# A minibinder against ribosome-binding factor A

The surface this binder covers on bacterial ribosome-binding factor A spans the edge of a β-sheet, the helices on either side and an extended stretch of chain near the C-terminus. The binder has 90 residues in four helices, and its third helix lies across the middle of the site.

Target sequence: MPKSYRKERLNELFWQEINSIVLYELSDPRVVDVGVTTVNVAPDLATARVFITPLYSDVDIKSVLKGLNAAQGYIRSQLARRIKIRHIPELVFKIDNIYLEAQRVDAILDALPSTDQTLSPEGEEGSIRV

Starting binder: SEEIKRMDREIFRRLLEEFRRLSRELYGEDLNDSFLQSMLDSIDEKSERQRRKYIRLLAMLMLRMIKDKGAEELIERLIERVREIVEEVQ

Structure prediction before any mutation:
């Protein structure tokens, strides 16, 4: 019972901290626009499965996986500073199988206007339209 | 711009409400209003690109919640709700 409850809390802590690192704190240009949906820490705490999803449909997810694997040591060192446990599990990155539904959501959200102009044909050009 | 920030905040707010509904419906959990407000307030500190990533991640988390519970019939409802929110805030 105590170990089971601790595992579920570890899943949540890892999910929170890995998302923060992956979304904002990696410099590898391959790791862009990816989020973590689930973390499953193994019962023996040796590994943690980290399920990722592209946040945009144009993301090269295989390149992201290579970048995440290259960043394993850095990610684990940051987790050690934030999560107070004796051993940070090895991270095993997996693609979440929600990607078909994620593509549908991406198509809807891609219609939103943006001020970052190089990619927004409708944005700030709206005042000069025919 | 401030107009886009306001729009993004409203989208995020409505998605958080949907997240609360799904949490209640699928897990029987009533998310704390203070927690939801703090998440919403955190969006104000983010750049446009960061806000758009959080919006997308929240939608993906809801898809994962639905699949974890085997409630696939709710996927269409969620996608329609996302489309409604996007249309209504523009």
């Amino acid at each position: 019972m105590p170990k089971s409850y601790r595992k579920e809390r570890l899943n949540e802590l890892f999910w929170q901290e890995i998302n923060s690192i992956v979304l904002y704190e990696l410099s590898d240009p391959r790791v862009v626009d990816v989020g973590v949906t689930t973390v499953n820490v193994a019962p023996d705490l040796a590994t943690a499965r980290v399920f990722i999803t592209p946040l945009y449909s144009d993301v090269d997810i295989k390149s992201v996986l290579k970048g995440l694997n290259a960043a394993q040591g850095y990610i684990r060192s940051q987790l050690a500073r934030r999560i107070k446990i004796r051993h940070i599990p090895e991270l095993v990155f997996k693609i979440d199988n929600i990607y078909l539904e994620a593509q549908r959501v991406d198509a809807i959200l891609d219609a939103l206007p943006s001020t970052d102009q190089t990619l927004s044909p409708e944005g700030e050009e709206g005042s000069i339209r025919v | 711009s401030e107009e886009i920030k306001r729009m993004d905040r409203e989208i995020f707010r409505r998605l958080l409400e949907e997240f609360r509904r799904l949490s209640r419906e699928l897990y029987g959990e009533d998310l704390n209003d203070s927690f939801l407000q703090s998440m919403l307030d955190s969006i104000d500190e983010k750049s446009e690109r960061q806000r758009r990533k959080y919006i997308r991640l929240l939608a993906m988390l809801m898809l994962r919640m639905i699949k974890d519970k085997g409630a696939e019939e709710l996927i269409e409802r969620l996608i329609e709700r996302v489309r409604e929110i996007v249309e209504e805030v523009q």

All structures and binding outcomes here are computational estimates, and none has been measured. Each design mutates the running best, initially the starting binder, and is compared with it.

## The sheet and the neighbouring helices

The first design changes arginine 64 to serine. The arginine lies against the target's Thr37, forms a salt bridge with Asp96 and hydrogen-bonds to Asn97. The mutation is predicted to be tolerated, and the running best stays the same. Serine still touches Thr37 and hydrogen-bonds to Asp96, while the binder gains contacts elsewhere with Trp15, Gln16 and Tyr24. Together these may offset the lost ion pair.

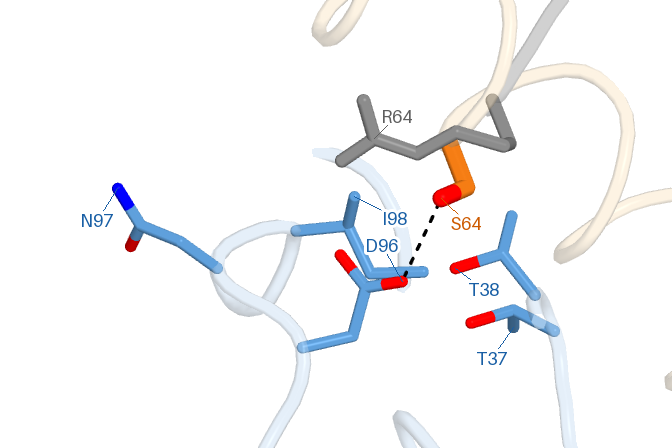
Arginine 64 to serine near Thr37, Asp96 and Asn97, with the old side chain in gray, the new one in orange and target residues in blue. Each close-up shows one of several predicted models, with close polar atoms joined by dashes; a bond that most other predictions lack is treated as absent in the text.

On the fourth helix, glutamate 76 to isoleucine replaces a residue paired with the target's Arg104. Computed binding holds level. Isoleucine finds no lasting partner, so the salt bridge seems to contribute little, as is common for ion pairs exposed to water.

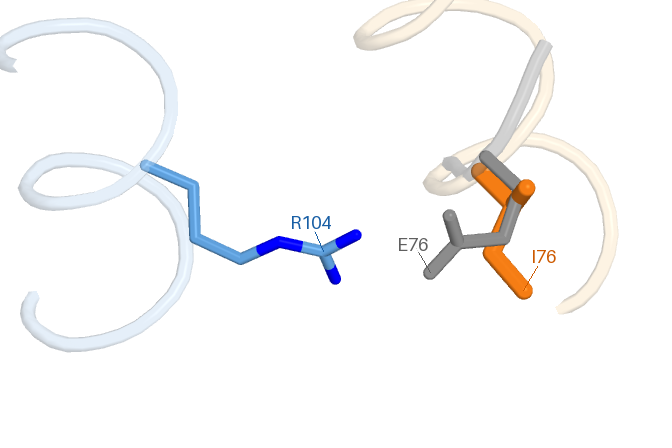
Glutamate 76 to isoleucine beside the target's Arg104.

Leucine 57 to glutamine alters a third-helix residue that rests on the target's Gly35 and Leu55. Predicted binding is much weaker. Glutamine makes no stable contact, and the binder's Arg49 and Lys53 both lose their salt bridges to the target's Asp33. A polar amide is probably a poor cover for this nonpolar patch, and the disturbance appears to spread along the helix.

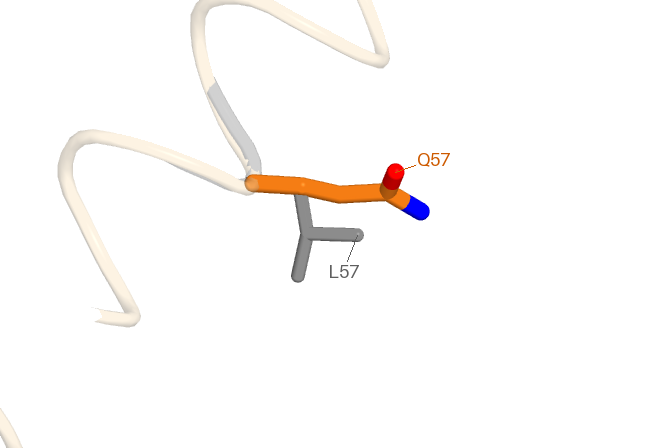
Leucine 57 to glutamine, with the old binder superimposed on the new pose.

The next design combines isoleucine 55 to threonine with leucine 61 to histidine. The isoleucine touches the target's Leu109, and the leucine touches Trp15 and Thr37. Computed binding goes down. Threonine still reaches Leu109, while histidine stays on Trp15 and hydrogen-bonds to the Thr37 backbone. Both mutations make a hydrophobic contact more polar, a plausible cost that cannot be assigned to either alone.

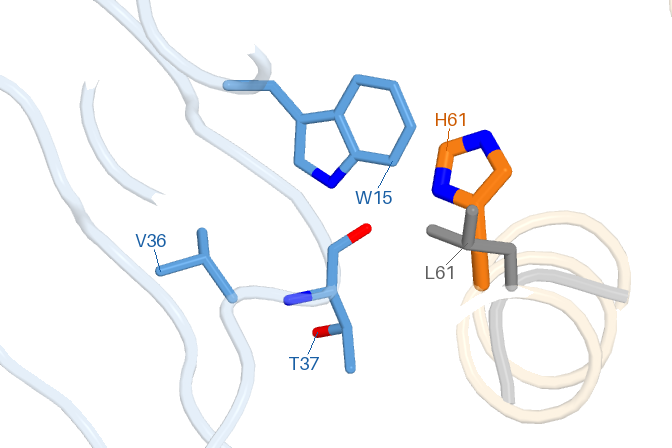
Leucine 61 to histidine among the target's Trp15, Val36 and Thr37.

Leucine 57 to tyrosine returns to the contact with the target's Gly35 and Leu55. Predicted affinity is about unchanged, and leucine stays in the running best. Tyrosine keeps both contacts, extends to Asn19 and Val36, and hydrogen-bonds to Trp15, Asn19 and the Val36 backbone. Its ring presumably supplies the nonpolar cover that glutamine lacks. The added hydrogen bonds may only repay the cost of taking polar groups out of water.

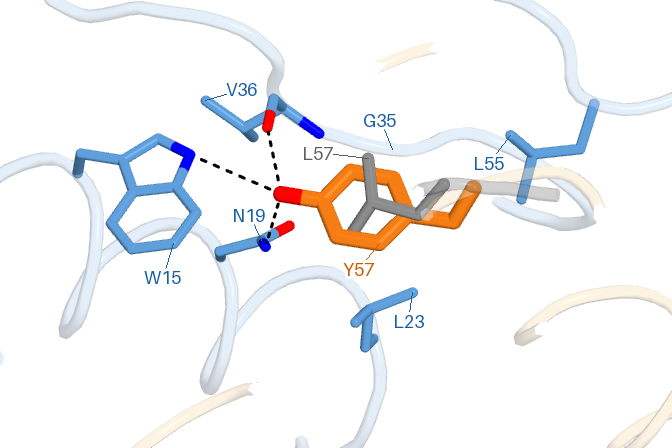
Leucine 57 to tyrosine with the target's Trp15, Asn19, Gly35, Val36 and Leu55.

## The ends of the binder

Glutamine 90 to arginine changes the binder's C-terminal residue, which only grazes the target's Ala111, Leu112 and Pro113. By the model, this design is about as likely to bind as the running best. Arginine settles against Pro113, but a contact made by a mobile chain end probably counts for little.

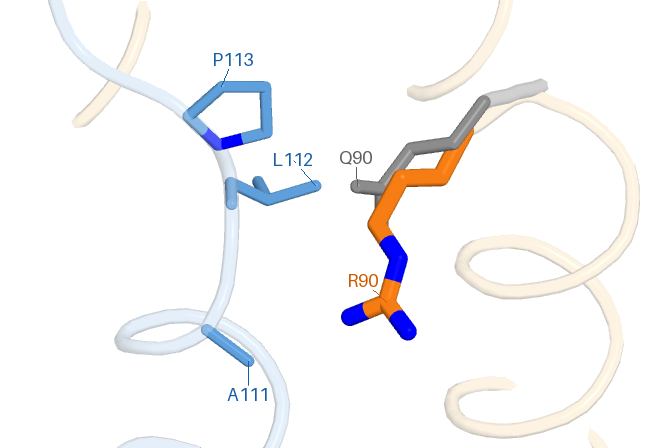
Glutamine 90 to arginine near the target's Ala111, Leu112 and Pro113.

Glutamine 90 to leucine puts a hydrophobic side chain in place of the same glancing contact. Again, computed binding hardly moves. Leucine also meets the target's Pro113, and the binder's Glu48 comes near the like-charged Asp116 of the target. With polar, charged and nonpolar residues faring alike, position 90 appears permissive.

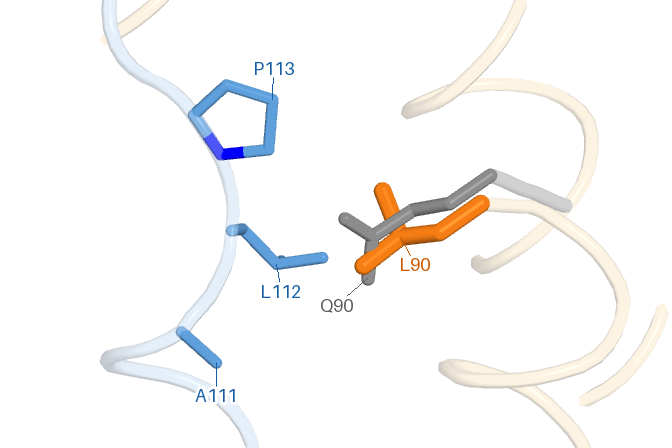
Glutamine 90 to leucine near the target's Ala111, Leu112 and Pro113.

At the opposite end, serine 1 to glycine removes a side chain from a residue that brushes the target's Thr115. The mutation is predicted to be neutral. Glycine remains in equally faint contact, suggesting that the serine hydroxyl does little for the interface.

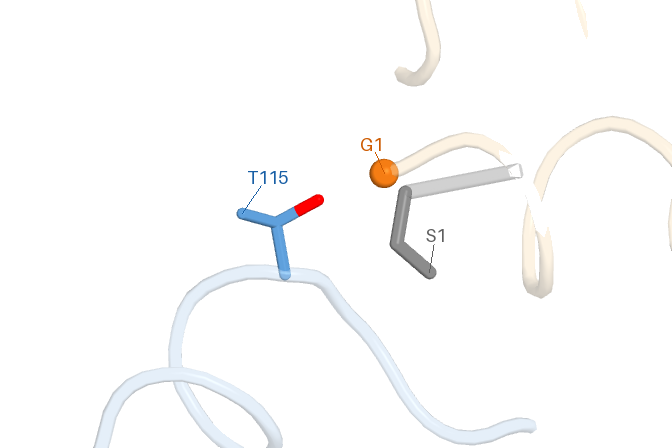
Serine 1 to glycine beside the target's Thr115.

## The flanks and centre of the site

Asparagine 32 to glycine falls in the loop before the binder's second helix, where the asparagine has no consistent target contact. Predicted affinity increases, and this design becomes the running best. The glycine backbone hydrogen-bonds to the target's Glu12. The binder's Phe35 now lies against Trp15 and Gln16, and its Arg56 gains a salt bridge to Asp110. Removing the asparagine side chain may let this segment sit closer to the target helix.

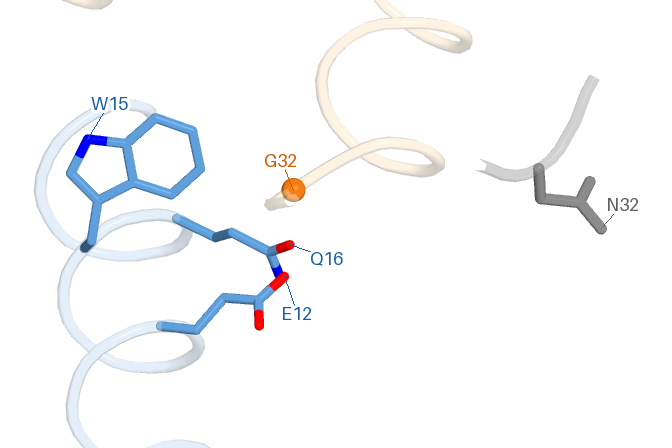
Asparagine 32 to glycine near the target's Glu12, Trp15 and Gln16, with the old binder superimposed on the new pose.

With Gly32 in place, serine 1 to asparagine is paired with glutamate 48 to leucine. The serine skims the target's Thr115, while the glutamate touches Ser114 and hydrogen-bonds to the side chain and backbone of Thr115. Predicted binding is similar, and neither mutation is kept. Asparagine just reaches Asp116, and leucine retains only the Ser114 contact. The hydrogen bonds to Thr115 look dispensable, although the two mutations could mask each other.

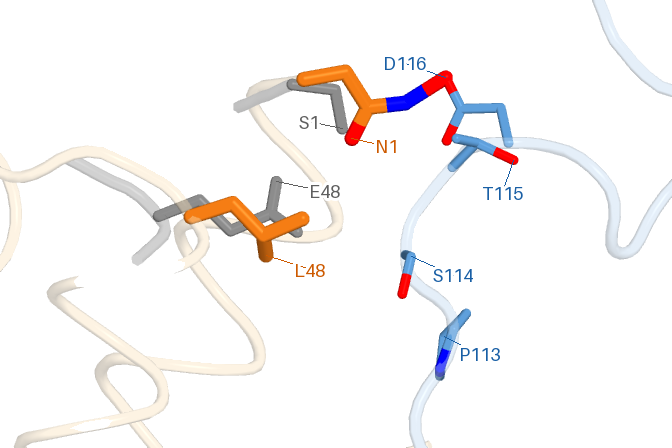
Glutamate 48 to leucine and serine 1 to asparagine along the target's Pro113, Ser114, Thr115 and Asp116.

Another pair joins leucine 57 to glutamine with arginine 83 to tyrosine. The leucine covers the target's Gly35 and Leu55, and the arginine leans on Ile108. Computed binding goes down sharply. Tyrosine preserves the Ile108 contact, but glutamine gives up both of leucine's partners for a hydrogen bond to Asn19. Glutamine is the likely cause, since it produces a large predicted loss by itself in the starting binder.

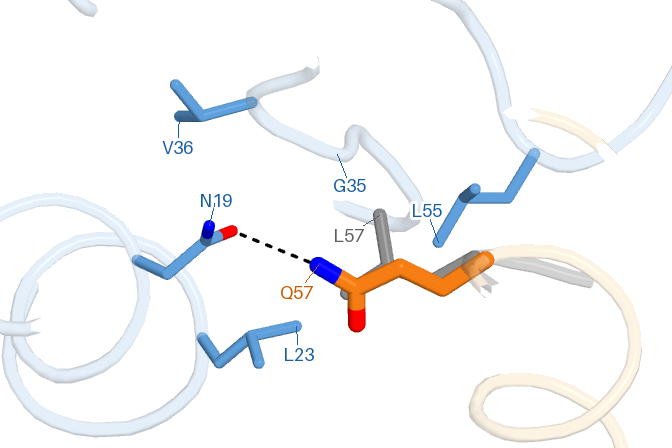
Leucine 57 to glutamine among the target's Asn19, Leu23, Gly35, Val36 and Leu55.

On the second helix, leucine 36 to lysine replaces a contact with the target's Trp15. The mutation is predicted to be tolerated, though it is not carried forward. Lysine also lies on the tryptophan, probably using its methylene chain as a nonpolar surface. The binder's Gly32 loses its hydrogen bond to Glu12 and its Arg56 loses the salt bridge to Asp110, so neither link seems essential.

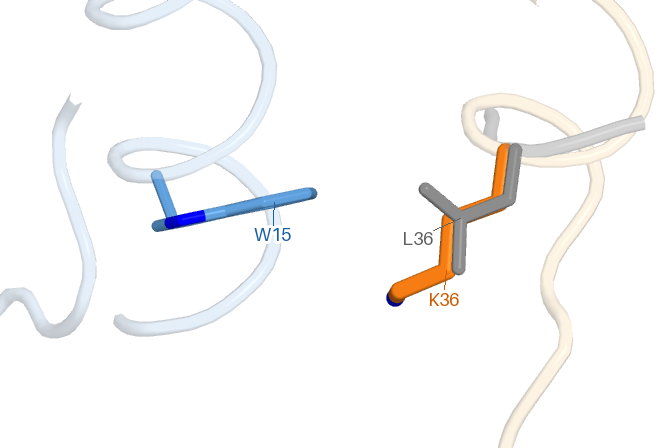
Leucine 36 to lysine against the target's Trp15.

Leucine 57 to isoleucine places an isomer at the contact with the target's Gly35 and Leu55. Predicted affinity decreases. Isoleucine keeps Leu55 and reaches Leu23, but leaves Gly35. Shape evidently matters alongside hydrophobicity, and branching next to the backbone may prevent the fit that leucine and tyrosine achieve. Both of those cover Gly35, whereas glutamine and isoleucine do not.

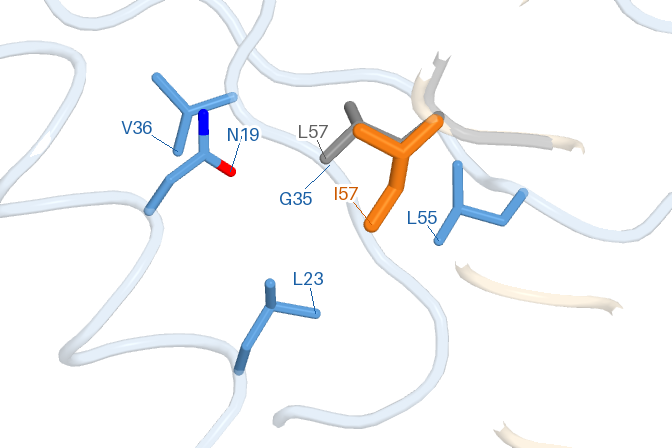
Leucine 57 to isoleucine with the target's Leu23, Gly35 and Leu55.

Serine 34 to arginine lengthens a second-helix residue that only just meets the target's Gln16. Computed binding stays much the same. Arginine forms no persistent target contact and presumably points into solvent.

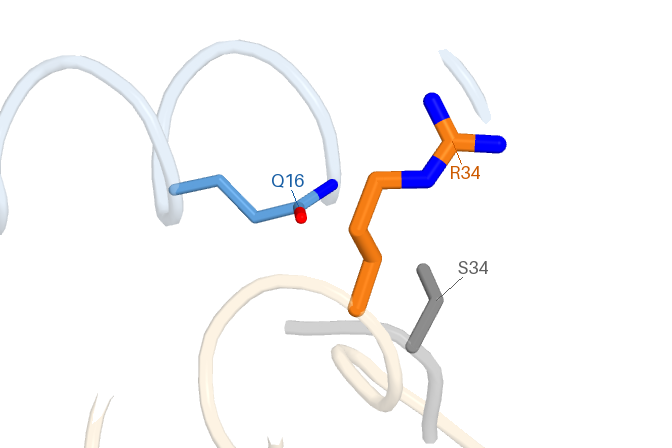
Serine 34 to arginine near the target's Gln16.

In the preceding loop, leucine 31 to glutamine changes a residue in marginal contact with the target's Glu12. The design is neither more nor less likely to bind, by the model. Glutamine is just as distant a partner. The swap that is predicted to be so damaging at position 57 thus passes unnoticed here, probably because little target surface is covered.

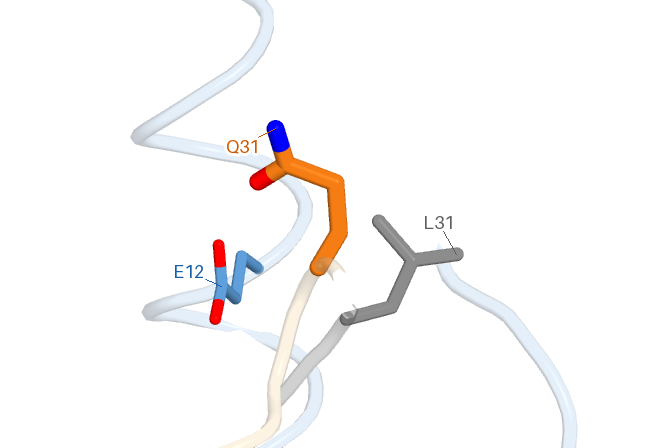
Leucine 31 to glutamine near the target's Glu12.

Leucine 36 to histidine revisits the contact with the target's Trp15. Predicted binding is weaker. Histidine fails to hold the tryptophan, and the binder also loses the contact of its Phe35 with Gln16 and its hydrogen bonds from Gly32 to Glu12 and from Tyr54 to Tyr24. Since lysine is tolerated, polarity alone is an unlikely explanation. The rigid ring may be unable to rest on Trp15 as the aliphatic chains do.

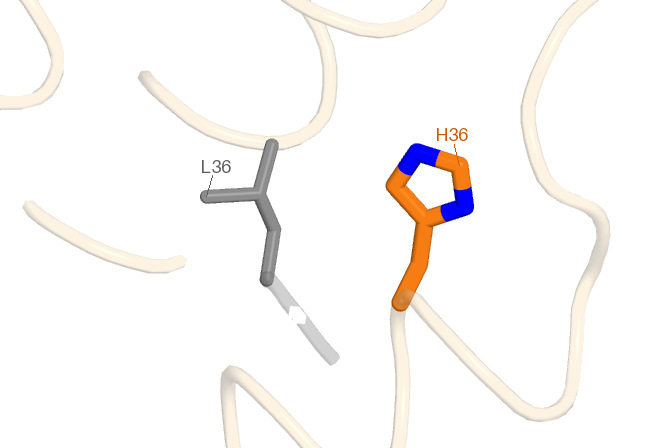
Leucine 36 to histidine, with the old binder superimposed on the new pose.

On the third helix, glutamine 50 to methionine accompanies methionine 60 to histidine. In the running best, the glutamine lightly touches the target's Leu23 and Tyr24, and the methionine sits among Thr53, Ile98 and Ala102. Computed binding goes up, and both mutations enter the running best. The new Met50 lies against Tyr24. His60 keeps its predecessor's contacts, adds Leu55, and hydrogen-bonds to Thr53 and Asp106. A nonpolar chain suits the aromatic ring, and an imidazole can fill a pocket while satisfying its polar lining, but neither mutation is tested alone, so the credit cannot be divided.

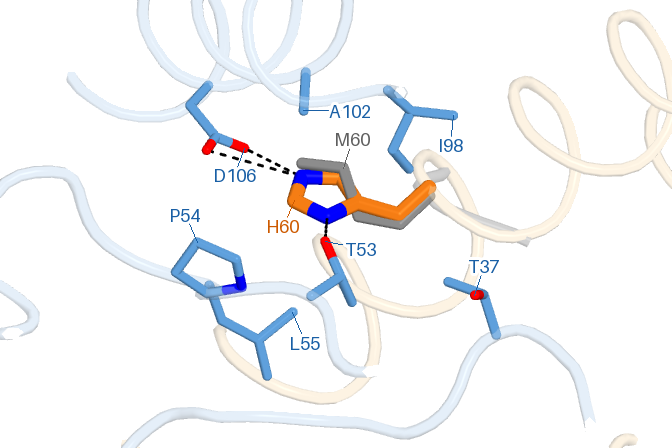
Methionine 60 to histidine among the target's Thr53, Leu55, Ile98, Ala102 and Asp106.

Glycine 32 to tyrosine adds a large ring to the residue whose backbone hydrogen-bonds to the target's Glu12. Predicted affinity holds steady, and glycine is retained. Tyrosine lies against Glu12 and Trp15, while the binder's Leu36 loses its own Trp15 contact, so one contact may simply replace another. Smallness is apparently not required here: glycine and tyrosine each reach the target helix in a way that asparagine does not.

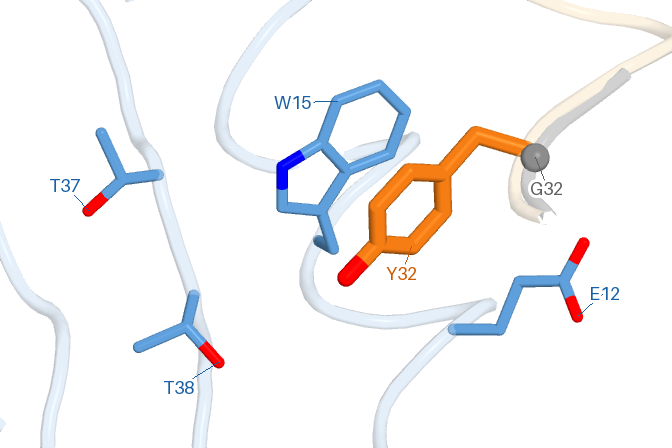
Glycine 32 to tyrosine near the target's Glu12 and Trp15.

## What the target asks of a binder

The best design overall carries asparagine 32 to glycine, glutamine 50 to methionine and methionine 60 to histidine. Its predicted binding is much stronger than that of the starting binder, and its interface is modelled with confidence.

Final binder: SEEIKRMDREIFRRLLEEFRRLSRELYGEDLGDSFLQSMLDSIDEKSERMRRKYIRLLAHLMLRMIKDKGAEELIERLIERVREIVEEVQ

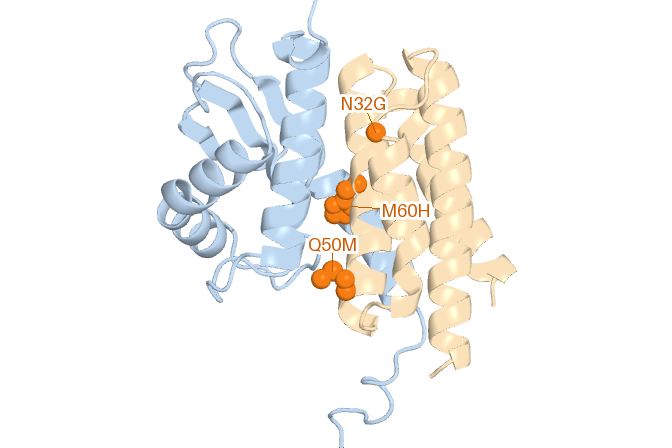
The whole final complex, with the target in pale blue, the binder in pale orange and side chains that differ from the start as orange spheres.

The predictions favor an interface built on the binder's third helix. Position 57 is the most sensitive one tested: it needs leucine or tyrosine to cover the target's Gly35 and Leu55, and glutamine and isoleucine are best avoided. Binder positions 55 and 61 are safest left hydrophobic, judging from their joint mutation. Methionine at 50, against the target's Tyr24, is favored together with histidine at 60, bonded to the target's Thr53 and Asp106.

Beside the target's Glu12 and Trp15, the predictions prefer glycine at binder position 32 to asparagine, with tyrosine an equal alternative. Position 36 calls for a side chain that can lie on Trp15, such as leucine or lysine, and disfavors histidine.

The binder's chain ends and positions 31 and 34 accept the substitutions tried, and the salt bridges from positions 64 and 76 can each be lost with little predicted effect. Added hydrogen bonds do not reliably raise computed binding. The predictions favor them where the side chain also keeps the close, nonpolar fit that the centre of this site appears to need.